# Shaping a minibinder against a bacterial ASCH domain

The target is a bacterial ASCH domain-containing protein, and the sequence here may be just one domain of it.

Target sequence: MDRLPTKALSIRQPWAHLILHHGKDVENRSWSTRYRGPVLIHAAKGMTDDEWDDAMDLLDAISRQDRETVLRRRARVHNGMRRGGIVGVVDITDCVRDSGSPWFFGPIGFVLTNPRPLPFVPCRGQLGFFDVPGEVLDALQTGRAA

The site combines an acidic helix (Asp50, Asp54, Asp57), a hydrophobic patch (Leu58 and the loop bearing Phe104 and Phe105), and a more polar region around Arg12, Asn28 and Ser30 that extends toward Leu127.

Starting binder sequence: MTKAEAMRQFLARSQQYVDQINAALDADDGDIDRALRYLDILAVRLRILARVIRNGDPFFGEPTREDR

Co-folded model of the target and the binder:
Amino acid sequence: MDRLPTKALSIRQPWAHLILHHGKDVENRSWSTRYRGPVLIHAAKGMTDDEWDDAMDLLDAISRQDRETVLRRRARVHNGMRRGGIVGVVDITDCVRDSGSPWFFGPIGFVLTNPRPLPFVPCRGQLGFFDVPGEVLDALQTGRAA
Amino acid sequence: MTKAEAMRQFLARSQQYVDQINAALDADDGDIDRALRYLDILAVRLRILARVIRNGDPFFGEPTREDR
Repeated sequence: MDRLPTKALSIRQPWAHLILHHGKDVENRSWSTRYRGPVLIHAAKGMTDDEWDDAMDLLDAISRQDRETVLRRRARVHNGMRRGGIVGVVDITDCVRDSGSPWFFGPIGFVLTNPRPLPFVPCRGQLGFFDVPGEVLDALQTGRAA
Repeated sequence: MTKAEAMRQFLARSQQYVDQINAALDADDGDIDRALRYLDILAVRLRILARVIRNGDPFFGEPTREDR
């Protein structure tokens, strides 16, 4: 049953793409939550060159692929990521202050499972958890941009 | 949280990588490939921390009001 939540969380790229496609299983936050369950992933508009380099270097170190495979993957991440809208859904299963995940930097980690990409639907994000507008939900369920 | 406190917390978390490197080296024949995997991850993580602390940048993917 693929019921979509109304609750969303805004995450900067390329980190949002890595959650959905490359096994990033912890989201780092400065605040904690009691929320457990599915959340839409909103890809924020901002991304710096340093963020790109950091995320790609960490992905490469974790995956330990040869140089040619690494270069192709970086190109796929760059071409596949979108910003300024809903990109998928993931389940938050825990909120921790310590984790063995290489993706955990702290001080708080949301433990993530079951990432599922969705067709991109533009929408404005908010800080913290927020509810997406009904027209955005409608567009997500039909699989077409609003 | 101060820069010093952030660095100390991060270094304390980094101990798990040192422990995993040592565990790999203590295996029957010394598993250098496994040790190198943890070492590579640790090196990248330390470099990221140093850049973020030096620049005062937000990191970890958390947006600001301007990123909405």

The binder has 68 residues and meets the site with two helices and a long C-terminal loop. All structures and binding outcomes here come from computation; none is measured.

## Trial 1: G61F

Gly61, in the binder's long loop, makes a backbone hydrogen bond with target Arg12. The G61F variant is predicted to bind about as strongly as the start, so glycine stays. The new ring lies against target Trp15, Asn28 and Phe105, but the hydrogen bond goes, and binder Phe60 loses its hold on the latter two. One ring seems simply to replace its neighbour.

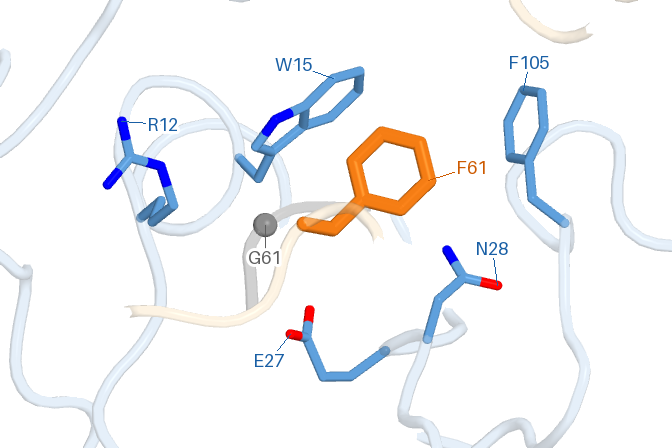
G61F near target Arg12, Trp15, Asn28 and Phe105, with the old residue gray, the new one orange and target residues blue. The close-ups each come from a single predicted structure, whose polar contacts are dashed; some don't hold up in repeat predictions, and the text doesn't count them.

## Trial 2: D67N

Binder Asp67 forms a salt bridge with target Arg12 and a backbone hydrogen bond with target Lys45. For the D67N variant, the predicted strength of binding persists, and the swap is not kept. The neutral amide loses both interactions and only grazes target Ala44 and Lys45, which suggests the lost bonds contribute little overall.

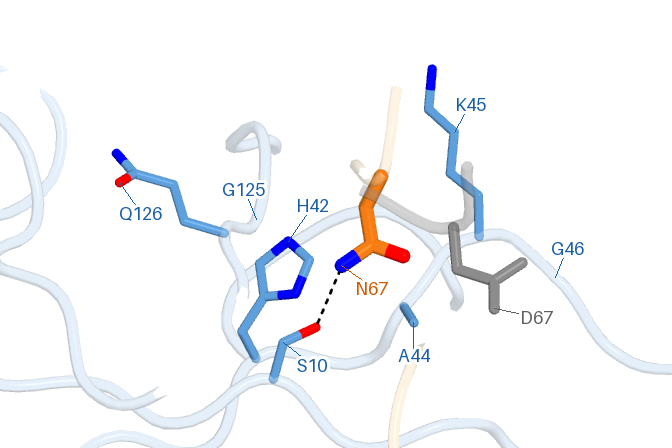
D67N beside target Ala44, Lys45 and Gly46.

## Trial 3: F60P

Binder Phe60 rests against target Asn28 and Phe105. Variant F60P behaves as an improved binder in the prediction and becomes the best design so far. Proline keeps the Phe105 contact, reaches target Trp15 and makes a backbone hydrogen bond to Asn28. Its ring restricts the backbone, so it may hold the loop in a shape that fits while still offering a nonpolar face.

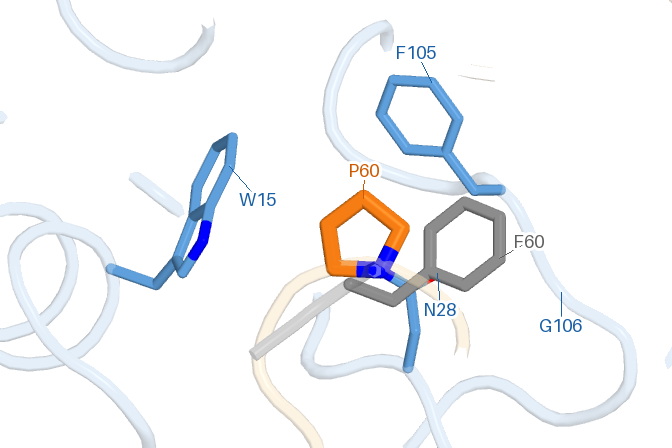
F60P among target Trp15, Asn28 and Phe105.

## Trial 4: R13Q and P63D

On the binder's first helix, Arg13 now pairs with target Asp98 and hydrogen-bonds to the Ser99 backbone. Binder Pro63, in the loop, touches target Ser10 and Leu127. The double variant is expected to bind about as strongly as the best design so far, and neither swap is retained. Gln13 settles on target Phe104 and Asp63 on target Arg12 and Ala44, while binder Asp67 loses its salt bridge. Gains and losses may cancel.

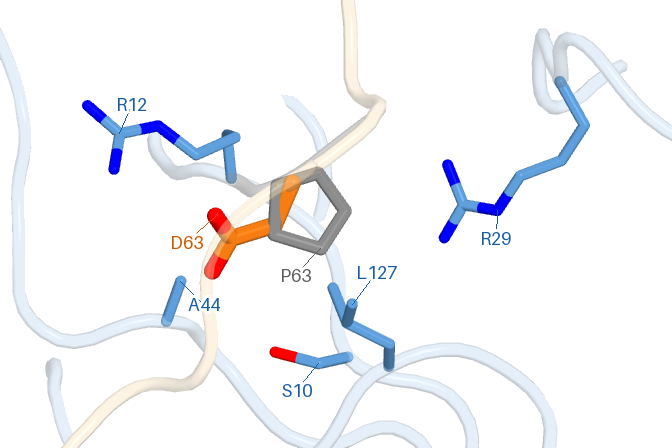
P63D with target Ser10, Arg12, Ala44 and Leu127.

## Trial 5: Q9N and R68K

Binder Gln9, on the first helix, hydrogen-bonds to the backbone of target Arg97, and the binder's terminal Arg68 lies against the like-charged target Arg124. With both swaps, modelled binding strength holds, and the pair is set aside. The shorter Asn9 finds no steady partner. Lys68 adds a backbone hydrogen bond with target Gly125 but stays near Arg124, so any repulsion presumably remains.

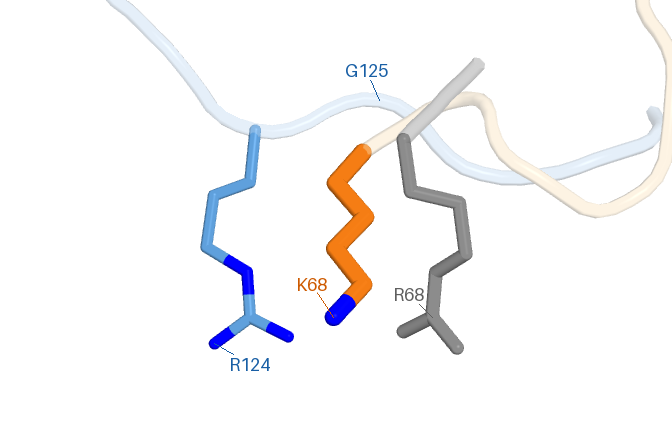
R68K beside target Arg124 and Gly125.

## Trial 6: R13S and G61I

Binder Arg13 engages target Asp98 and Ser99, while binder Gly61 bonds to the backbone of target Arg12. This variant is predicted to be a compromised binder and is dropped. Ser13 touches target Phe104, and Ile61 meets target Arg12 and Glu51 without the backbone bond. Binder Phe59 slips off target Gly106 and Pro107, and binder Pro60 off target Trp15. Since phenylalanine was tolerated at 61, isoleucine's branching near the backbone may be the trouble, though R13S could also contribute.

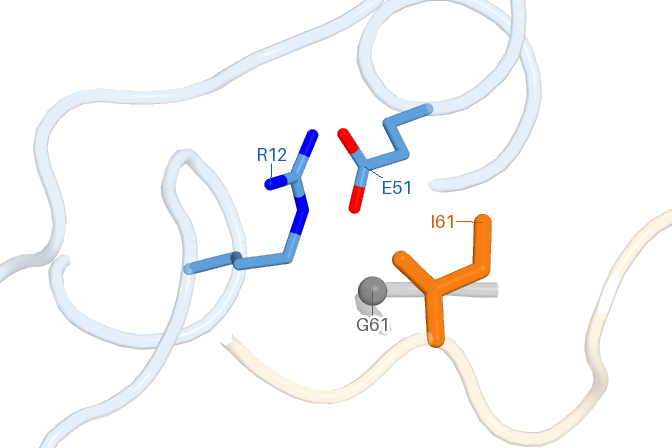
G61I near target Arg12 and Glu51, with the old binder laid onto the new pose.

## Trial 7: R37P and R47S

On the binder's second helix, Arg37 sits against target Arg64, and Arg47 forms salt bridges with target Asp54 and Asp57. The variant is expected to bind about as strongly, so both arginines stay. Pro37 still touches Arg64, whereas Ser47 makes no lasting contact. Relief of repulsion may offset the lost salt bridges, or neither position may matter much.

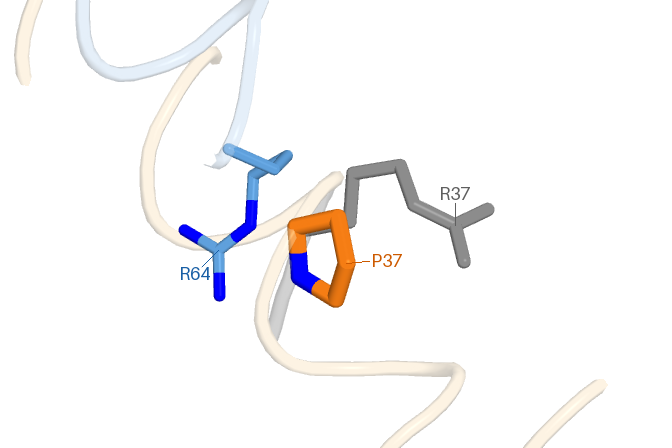
R37P next to target Arg64.

## Trial 8: R45Q and F59M

Binder Arg45, on the second helix, hydrogen-bonds to the backbone of target Pro102 and Phe104 and leans on Phe105. Binder Phe59, in the loop, covers target Phe105, Gly106 and Pro107. Computed binding strength persists with these swaps, and neither is carried forward. Gln45 keeps the Pro102 bond and Phe105 contact, and Met59 keeps Phe105 and Gly106, apparently preserving enough of the original fit.

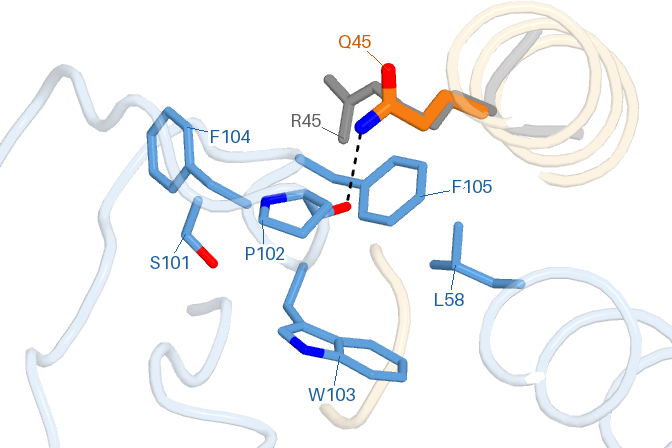
R45Q with target Leu58, Pro102, Phe104 and Phe105.

## Trial 9: T64M

Thr64, in the binder's loop, only brushes target Leu127. Variant T64M is modelled as an equivalent binder and is not adopted. Methionine makes equally glancing contact, although binder Arg65 now reaches Leu127. The position seems too peripheral to reward a larger hydrophobic group.

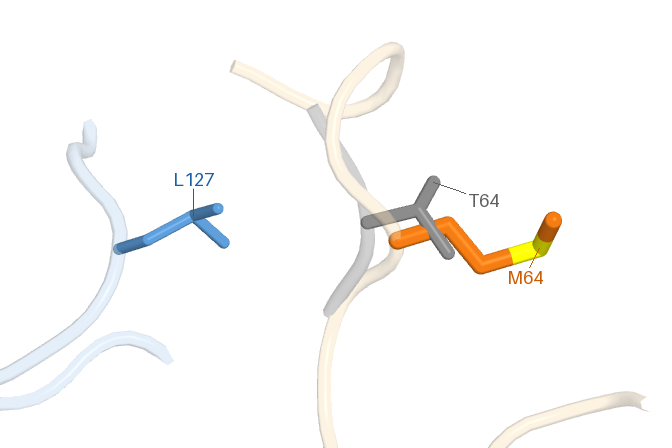
T64M near target Leu127.

## Trial 10: R51Y and R68L

Binder Arg51, on the second helix, forms salt bridges with target Asp50 and Asp54, and binder Arg68 adjoins target Arg124. The variant is predicted to bind about as strongly as the best design so far, which stands. Tyr51 rests on Asp50 without the salt bridges, while Leu68 lies along target Gly125, Gln126 and Leu127. A better-suited terminus could be masking a cost at 51, but the pair cannot tell us.

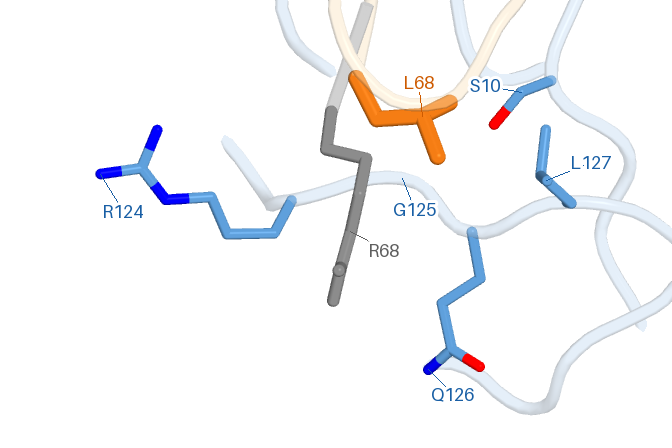
R68L alongside target Arg124, Gly125, Gln126 and Leu127.

## Trial 11: R13H and E62G

Binder Arg13 pairs with target Asp98. Glu62, in the binder's loop, lies against target Arg29 and hydrogen-bonds to Ser30 and Trp31. For this variant, the predicted strength of binding shrinks, and both swaps are discarded. His13 still hydrogen-bonds to Asp98 and touches target Phe104, but Gly62 loses the glutamate's bonds. Binder Pro63 also leaves target Ser10, and binder Asp67 loses its salt bridge. A looser, unanchored loop is the likelier cause, although E62G is not tested alone.

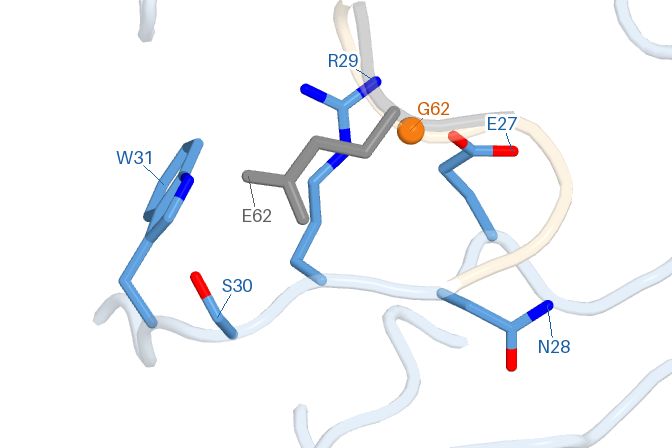
E62G beside target Arg29, Ser30 and Trp31.

## Trial 12: R68K

Here the only swap is at binder Arg68, next to target Arg124. Variant R68K behaves as an equivalent binder in the prediction and is not kept. Lysine leaves a positive charge beside Arg124, so the local chemistry probably changes little.

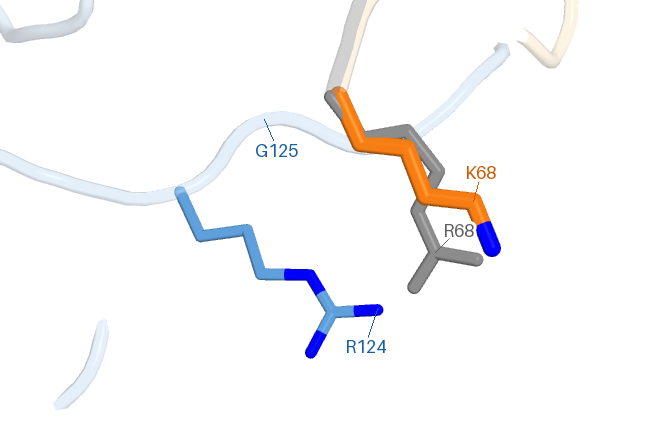
R68K with target Arg124 and Gly125.

## Trial 13: I48H

Ile48, on the binder's second helix, nestles against target Asp54 and Phe105. The I48H variant is predicted to bind less strongly, so isoleucine stays. Histidine keeps only Phe105. Further along the helix, binder Ile41 moves from target Ala61 and Ile62 to Leu58, and binder Arg45 loses its bond to target Pro102. A flat, polar ring seems to fit this spot poorly and to shift how the helix sits.

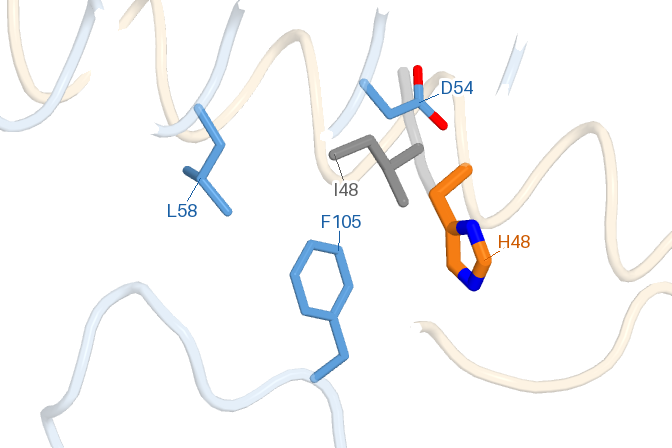
I48H among target Asp54, Leu58 and Phe105.

## Trial 14: R68Y

Binder Arg68, beside target Arg124, now becomes aromatic. For the R68Y variant, expected binding strength is about unchanged, and the swap is left out. Tyrosine removes the like-charge pairing and lies on target Gly125 and Gln126, suggesting that repulsion at this terminus costs little.

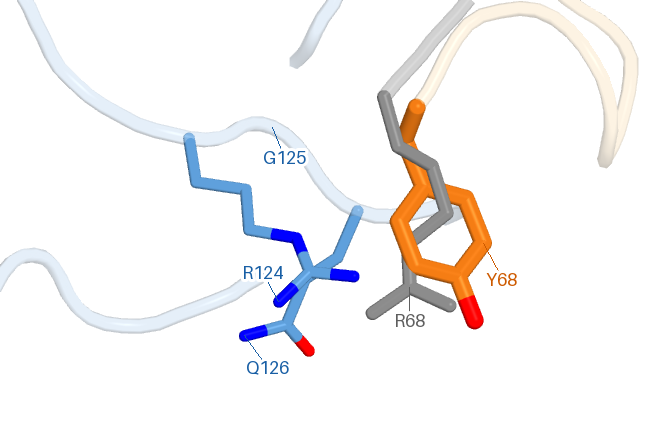
R68Y near target Arg124, Gly125 and Gln126.

## Trial 15: I48L and R51Y

Binder Ile48 contacts target Asp54 and Phe105, and a turn away binder Arg51 pairs with target Asp50 and Asp54. The variant is predicted to be a severely compromised binder and is dropped. Leu48 keeps the same partners, Tyr51 scarcely reaches Asp54, and binder Pro60 loses its bond to target Asn28. These contacts do not fully explain so large a loss. R51Y was tolerated alongside R68L, so side-chain shape at 48 may matter, or the two helix swaps may be harmful together.

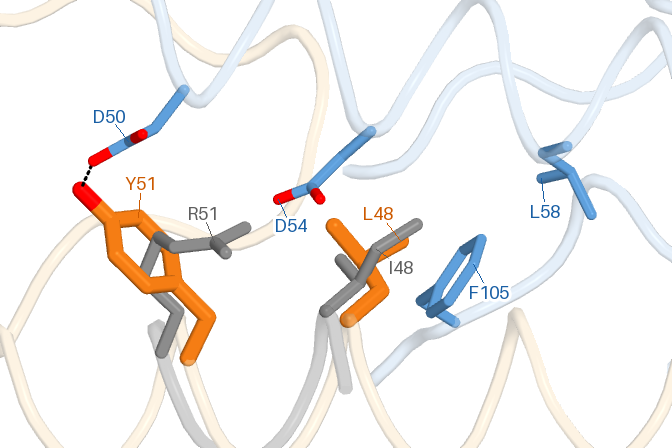
I48L and R51Y facing target Asp50, Asp54, Leu58 and Phe105.

## Trial 16: F59P and R68L

Binder Phe59 covers target Phe105, Gly106 and Pro107, and binder Arg68 sits by target Arg124. The variant is expected to bind more strongly, and both swaps enter the best design so far. Pro59 switches to target Asn28, Arg29 and Ser30, while Leu68 lies along target Gly125 through Leu127. The gain comes despite lost hydrogen bonds from binder Pro60 to target Asn28 and from binder Glu62 to target Trp31. Consecutive prolines may stiffen the loop usefully. Earlier variants at 68 brought no gain, which points toward F59P without isolating it.

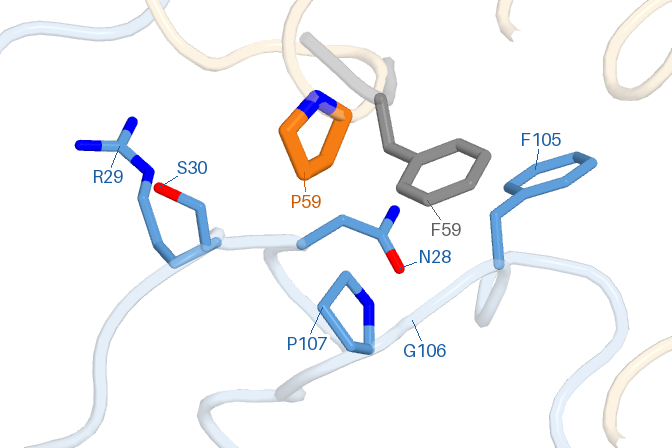
F59P with target Asn28 through Ser30 and Phe105 through Pro107.

## Trial 17: A6R and R13N

On the binder's first helix, Ala6 has no steady partner, and Arg13 now pairs with target Asp98 and touches Phe104. For this variant, the predicted strength of binding grows, and both swaps are kept. Arg6 hydrogen-bonds to the backbone of target Phe105 and Gly106 and rests on Pro107. Asn13 bonds to target Asp98 and the Ser99 backbone while keeping Phe104, and binder Gln9 gains bonds to the backbone of target Arg97 and Pro107. This wider network plausibly secures the helix, though the credit belongs to the pair.

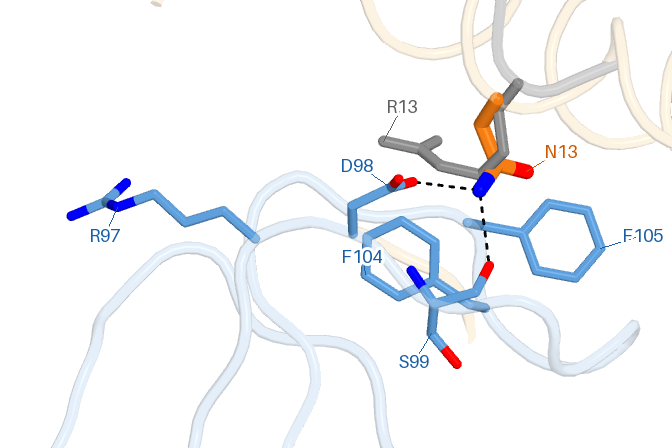
R13N beside target Asp98, Ser99 and Phe104.

## What this target wants

The best design overall comes from trial 17. It carries A6R, R13N, F59P, F60P and R68L, and is predicted to bind far better than the start.

Final binder sequence: MTKAERMRQFLANSQQYVDQINAALDADDGDIDRALRYLDILAVRLRILARVIRNGDPPPGEPTREDL

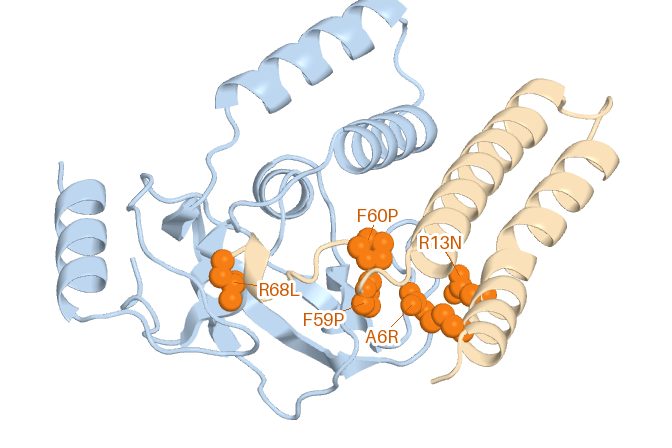
The final complex, with the target pale blue, the binder pale orange and side chains that differ from the start as orange spheres.

The predictions favor a binder that surrounds target Phe105 and the adjoining helix with nonpolar side chains: Phe10, Ile41, Val44 and Ile48. Of these only 48 is varied, and both variants lacking its isoleucine fare worse. Binder Arg47 and Arg51 complement the acidic helix, although each can be replaced in some combinations. On the first helix, the predictions favor Arg6 and Asn13 together, with Gln9, as hydrogen-bonding partners for the target loop from Arg97 to Pro107.

In the binder's long loop, the favored pattern is proline at 60, probably proline at 59 too, then glycine at 61 and a hydrogen-bonding glutamate at 62. Positions 64, 67 and 68 tolerate the swaps tried. The predictions argue against histidine at 48, against R13S with G61I, against R13H with E62G and, most strongly, against I48L with R51Y.